Shaping a nanobody against a Brocadia response regulator

How does a protein grip a greasy patch that lies among charges? Burying nonpolar side chains is favorable, but covering a charged group strips away its water, and that cost has to be repaid by a suitable partner. Our target, a two-component response regulator from Brocadia (possibly just one domain of it), poses this problem at a site where isoleucines and a phenylalanine lie among arginines, lysines and aspartates. All the structures and binding outcomes here are predicted by a model rather than measured.

The target sequence: MARILIVGGQGRIRRSLVSILTREGFGVCEETGWDGVLKVCEKAAYDLVMVDLDAKPPEGDKILKRIKRVNGSIEMVAIVSQNRYDAHQMNNDGVYDCLRKPFRQKEVVHLVKKALEKKQLADKVRNMEQIIDI

The starting nanobody: QVQLQESGGGLVQAGGSLRLSCAASGTTLRNLDMGWYRQAPGKEREFVATISNGGSTEYADSVKGRFTISRDNAKNTVYLQMNSLKPEDTAVYYCAVSGWTPGGDLEYVEYWGQGTQVTVSS

Residues are numbered sequentially along each chain, not by an antibody scheme. At the outset, most contact comes from the binder's CDR3 loop, which lies against the target's helical residues I13, S16 and I20 and the stretch from K101 to K106. Each candidate is made from the best design so far, the parent sequence, and compared with it.

What happens when the binder's CDR3 receives S98H+D105Q+L106R? Predicted affinity decreases. In the parent sequence, S98 grazes target R12, D105 lies against target R104 and K106, and L106 shares a backbone hydrogen bond with target Q105. The candidate has no reliable placement. Removing an acid and adding an arginine near basic target residues may be unfavorable, but the mutations cannot be judged separately.

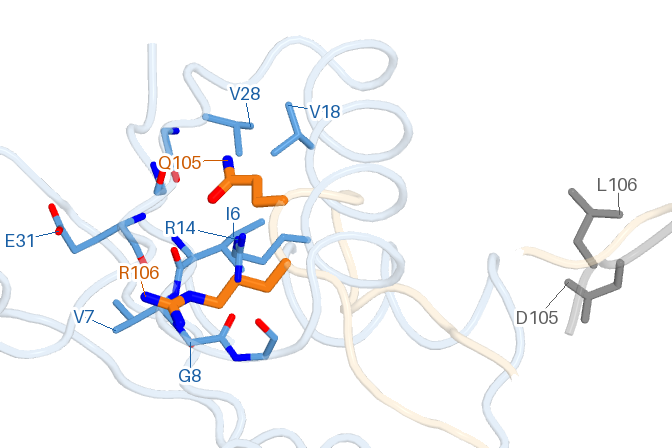
D105Q and L106R overlaid on the parent's pose near target V7, G8 and R14, with old side chains gray, new ones orange and target residues blue. Throughout, dashed lines are the polar contacts of just the one model drawn; some don't hold up in repeat predictions, and the text doesn't count them.

What does Y108F, the removal of a single hydroxyl, do? Predicted binding is weaker. Binder Y108 rests on target I13 and F103 and pairs its backbone with that of F103. Phenylalanine could in principle do the same, yet the model settles on no convincing complex. These contacts do not explain why the hydroxyl matters.

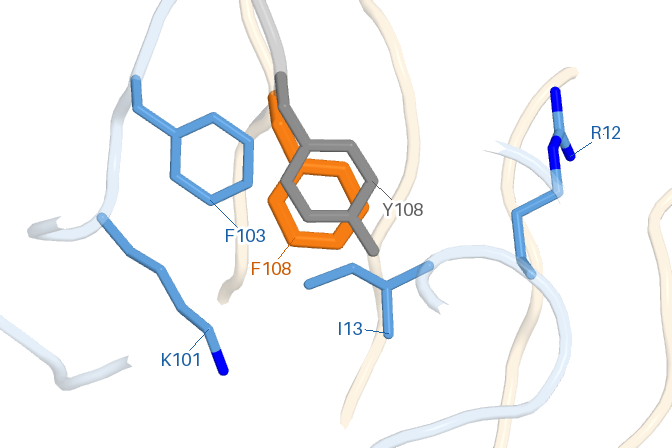
Y108F with target R12, I13, K101 and F103.

How does the more positively charged D33T+S98K+E107K fare? It is predicted to diminish binding. Binder D33, in CDR1, originally touches target R12, with S98 close by, while E107 meets target P102 and R104. The new contacts are uncertain, but losing acids and gaining lysines beside target arginines plausibly creates repulsion.

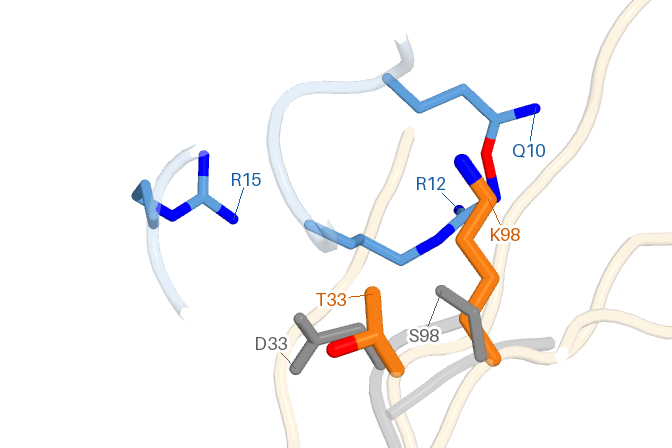
D33T and S98K overlaid on the parent's pose, with target Q10, R12 and R15.

What about larger side chains at the start of CDR3, with A96Y+S98Q? Predicted binding is reduced. Binder A96 has no lasting contact with the target, and S98 only brushes target R12. With no dependable structure for the candidate, neither the cause nor the responsible mutation is clear.

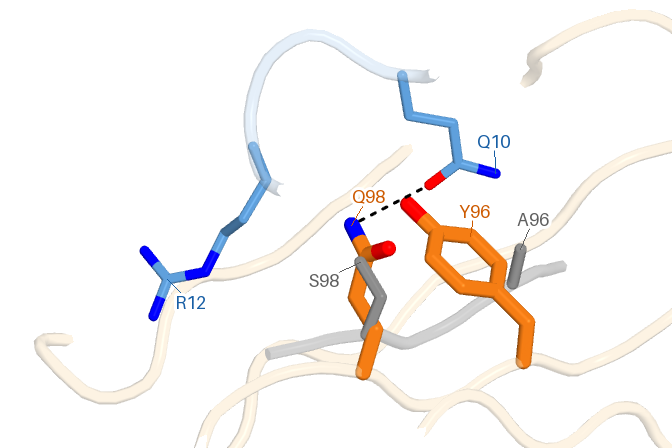
A96Y and S98Q with target Q10 and R12.

Where does D105N+Y108F land? It is inferior by the score. The mutations remove the binder's negative charge beside target R104 and K106 and the hydroxyl from the ring on target I13 and F103, and no clear binding arrangement emerges. Since Y108F is unfavorable alone, this tells us little about D105N.

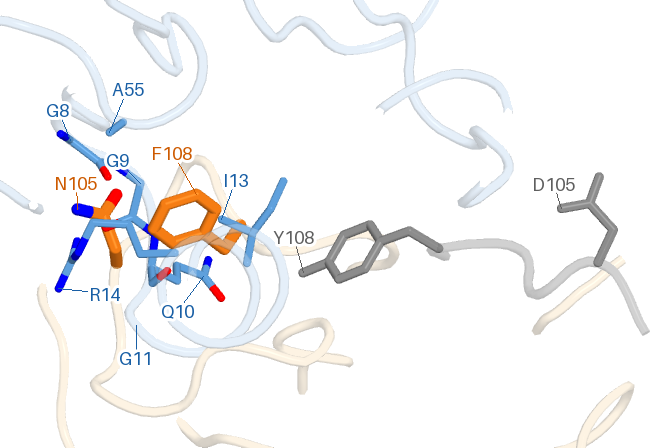
D105N and Y108F superimposed on the parent's pose, with target Q10, I13 and R14.

What if one hydrophobic residue replaces another, as in W100L? Predicted affinity decreases. Binder W100 spreads across target S16, I20, F103 and Q105 and hydrogen bonds to S16. The leucine candidate cannot be placed with confidence, probably because leucine offers neither the broad surface of the indole ring nor its hydrogen bond donor.

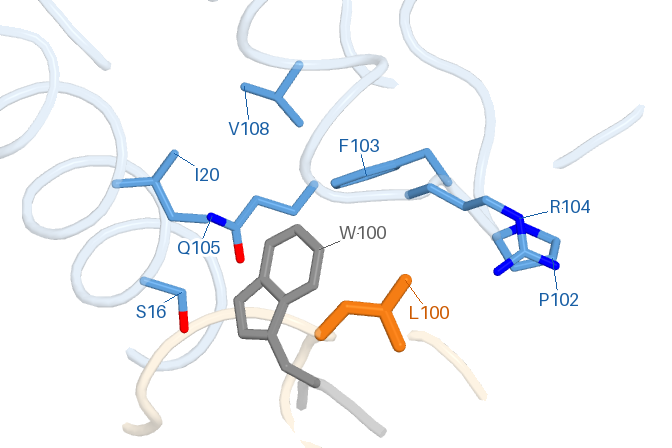
W100L overlaid on the parent's pose, with target S16, I20, F103 and Q105.

How does S98E+D105Q+E107D, which redistributes the loop's acids, compare? Predicted binding is weaker. The binder gains an acid near target R12, loses one beside target R104 and K106, and shortens the one against target P102 and R104. Its new contacts are unresolved. Net charge is unchanged, which suggests that the position and shape of these side chains matter.

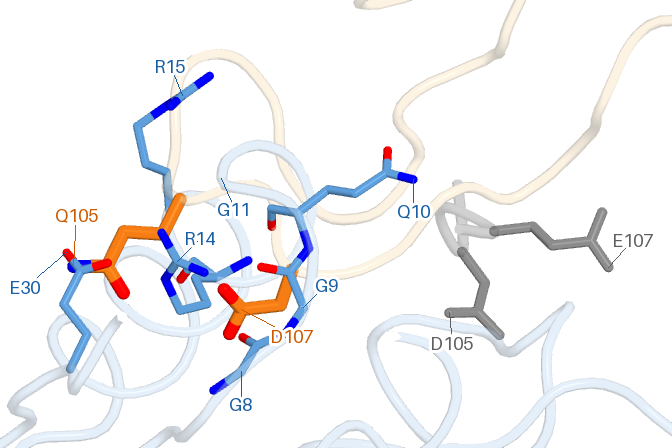
D105Q and E107D superimposed on the parent's pose, with target Q10, R14 and R15.

What does an aromatic ring do in S98F? Predicted affinity increases. Where serine only skims target R12, binder F98 settles against target Q10. The ring probably covers surface that serine cannot reach. The earlier polar and charged replacements here all came with other mutations, so they offer no clean comparison. S98F is carried forward in the new parent sequence.

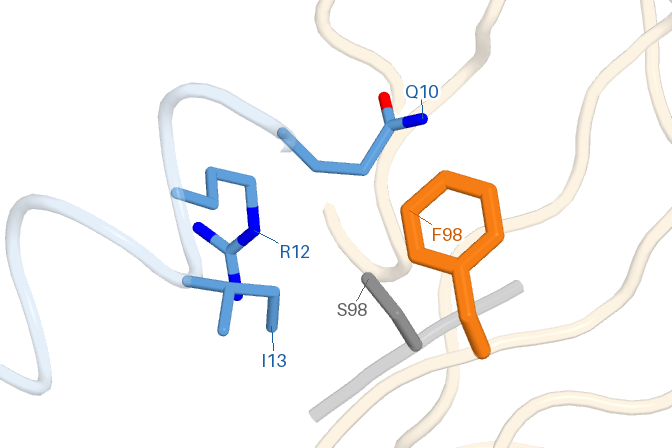
S98F with target Q10, R12 and I13.

On this background, what follows from D105P+Y108F? Predicted binding is much weaker. In the parent sequence, D105 hydrogen bonds to the backbone of target K106, and Y108 lies on target I13, K101 and F103. The candidate finds no trustworthy placement. Proline removes the carboxylate and constrains the loop, but its effect cannot be separated from that of Y108F.

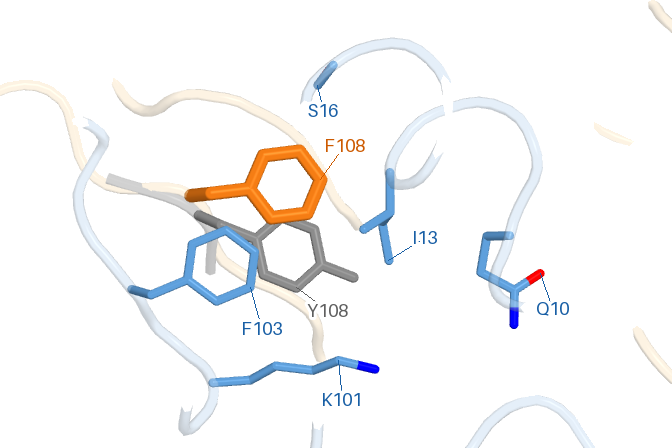
Y108F with target I13, S16, K101 and F103.

What should we expect from M34A+L106P+E107I? Predicted binding is improved. Binder P106 keeps the backbone hydrogen bond with target Q105, as proline can through its carbonyl, and also nestles against that residue. I107 touches target P102 but gives up the glutamate's contact with R104, while position 34 stays out of steady contact.

Elsewhere, binder D105 gains a salt bridge to target R104 and loses its bond to the K106 backbone, and binder W100 eases off target S16. A stiffer loop may contribute, though no single mutation can take the credit. All three join the parent sequence.

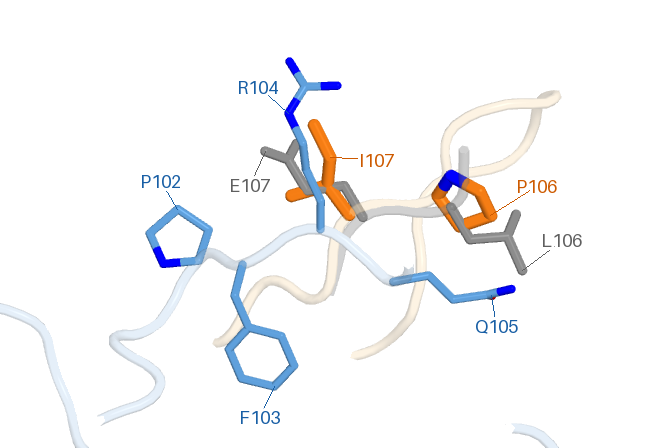
L106P and E107I with target P102, F103, R104 and Q105.

How does the target receive S52E+D105W+P106Y? Predicted affinity decreases sharply. Binder S52, in CDR2, originally just reaches target R12, D105 pairs with the charge of target R104, and P106 sits against target Q105. The candidate's position is too uncertain to read contacts from. Losing the salt bridge and crowding the loop with large rings are both possible causes.

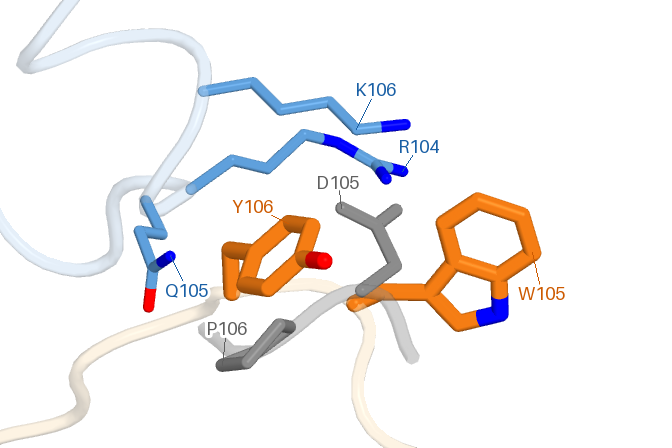
D105W and P106Y overlaid on the parent's pose, with target R104, Q105 and K106.

What comes of N31I+T101I, which puts isoleucines in CDR1 and CDR3? The pair is predicted to boost binding. Neither position touches the target steadily, before or after, although binder D105 regains its hydrogen bond to the backbone of target K106. Direct contacts at the mutated positions do not explain the gain, and an effect on loop shape is only a guess. Both mutations are kept in the parent sequence.

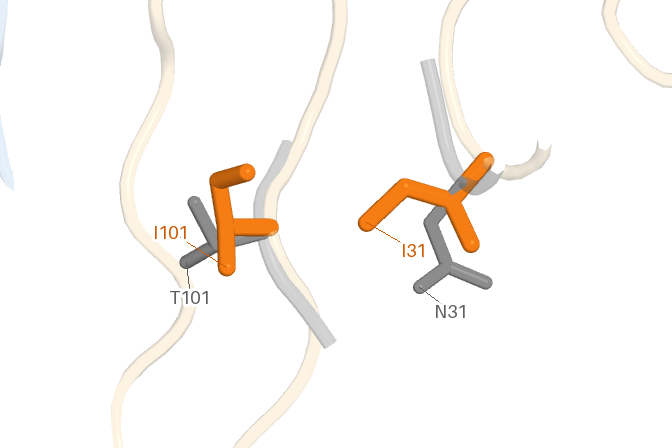
N31I and T101I, with no target residue near enough to be drawn.

What happens when an amide replaces the ring in Y108Q? Predicted binding is greatly reduced. Binder Q108 still touches target I13 and F103 and keeps the backbone pairing with F103. However, contact with target K101 disappears, as does the hydrogen bond from binder W100 to target S16. Tyrosine seems both to span this surface and to help hold the loop in position.

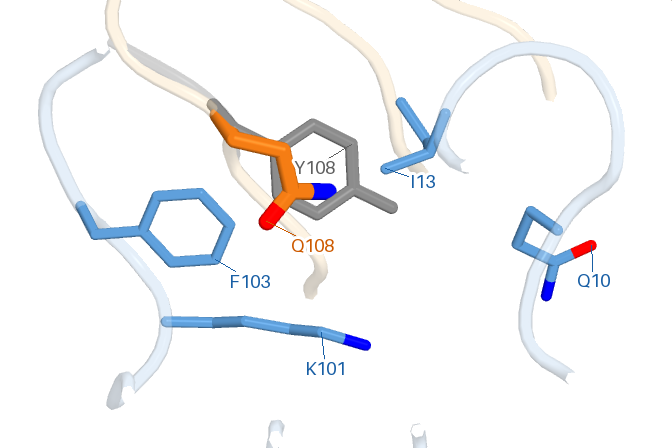
Y108Q with target Q10, I13, K101 and F103.

And a small neutral side chain, with D105T? Predicted binding is weaker. Binder T105 lies against target R104 and K106 just as aspartate does, but the hydrogen bonds to the backbone of target Q105 and K106 are gone. Those residues begin a helix, where exposed backbone NH groups often favor a carboxylate, and the nearby positive charges probably add to that preference.

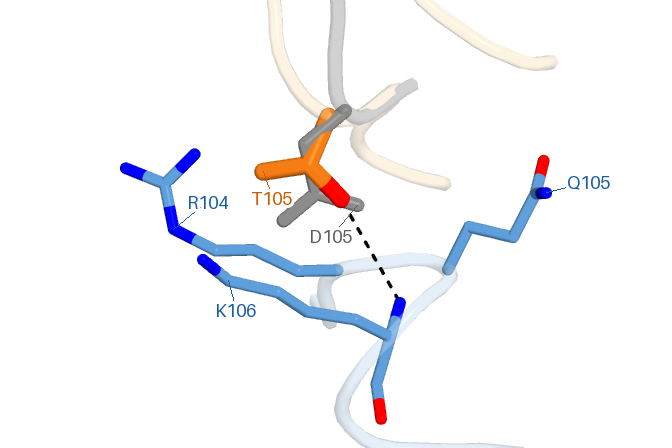
D105T with target R104, Q105 and K106.

Which way does I107F move the prediction? This candidate is inferior by the score. In the current parent sequence, I107 leans on target R104, and phenylalanine does the same. The larger ring finds no new partner, and the contacts leave the decline unexplained.

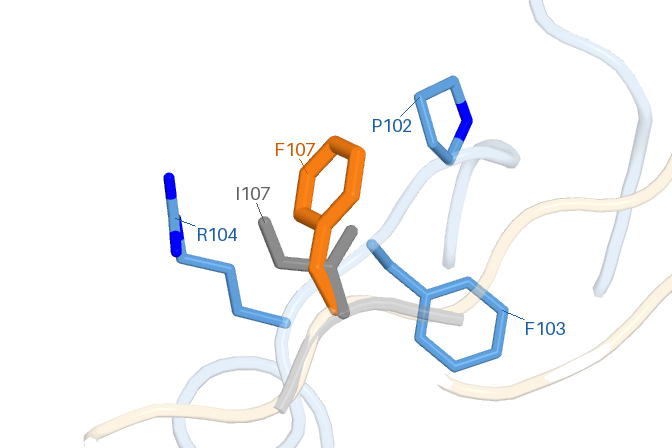
I107F with target P102, F103 and R104.

What is the effect of trading an acid for an aromatic ring in E110Y? It is predicted to diminish binding greatly. Binder E110 sits near the like charges of target D52 and D54, so removing it might seem a relief. But it also lies along target K101 and forms a salt bridge with it, and the tyrosine candidate has no well-defined placement. The attraction to lysine appears to outweigh the repulsion.

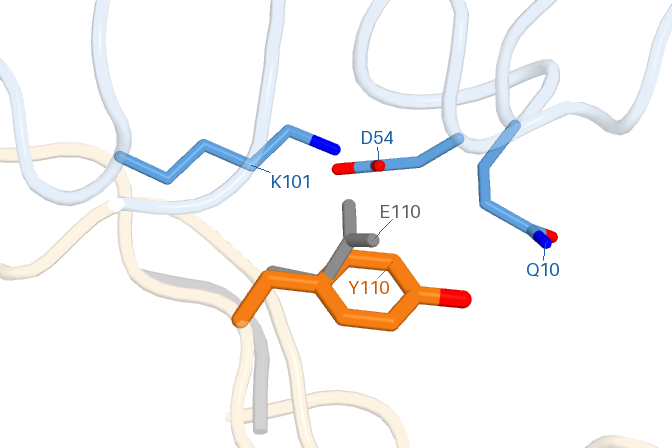
E110Y with target Q10, D54 and K101.

How does a compact hydrophobic residue fare in Y108V? Predicted affinity decreases steeply. Binder V108 keeps the backbone pairing with target F103 and touches I13, S16 and F103, but misses K101. Binder W100 loses its hydrogen bond to target S16 and its contact with F103, and framework residue E44 parts from target P58. As with glutamine, removing the ring seems to unsettle the surrounding interface.

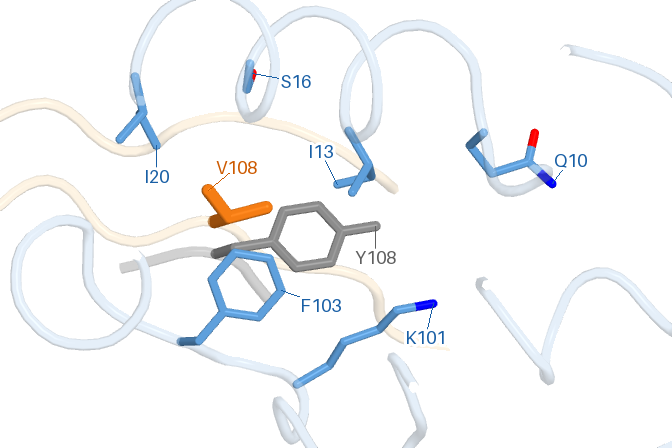
Y108V with target I13, S16, K101 and F103.

The best design overall therefore carries N31I+M34A+S98F+T101I+L106P+E107I. Its predicted binding is far stronger than that of the starting nanobody, although confidence in the modelled interface is only moderate.

Its sequence: QVQLQESGGGLVQAGGSLRLSCAASGTTLRILDAGWYRQAPGKEREFVATISNGGSTEYADSVKGRFTISRDNAKNTVYLQMNSLKPEDTAVYYCAVFGWIPGGDPIYVEYWGQGTQVTVSS

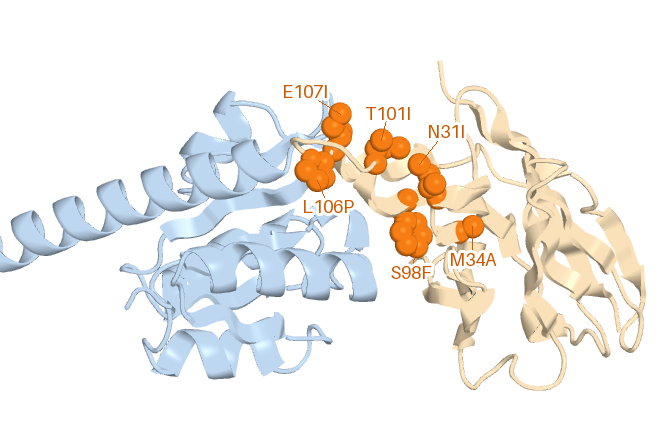
The whole final complex, with the target pale blue, the binder pale orange and the side chains that differ from the start as orange spheres.

So what does this target want from a binder? Over its nonpolar patch, the predictions favor aromatic residues in CDR3: F98 on target Q10 and I13, W100 across target I20 and F103 with a hydrogen bond to S16, and Y108 on target I13, K101 and F103. Beside the patch they favor well-placed acids, with binder D105 bonding to the backbone of target Q105 and K106, and binder E110 pairing with target K101.

Backbone hydrogen bonds from binder P106 and Y108 align the loop along the target. P106 and I107 are favored as a group with A34, and I31 and I101 as a pair without steady target contact. Around the edge, binder D33 forms a salt bridge with target R12, and framework residues Y37, E44 and R45 meet target Q10, P58 and K56 respectively, though none of these is tested alone.

The predictions argue against leucine at binder position 100, phenylalanine at 107, and removing the acid at 105 or 110. Less directly, they disfavor adding positive charge near the target's arginines or bulky rings at 105 and 106. At position 108 they prefer tyrosine to every replacement tried, even phenylalanine.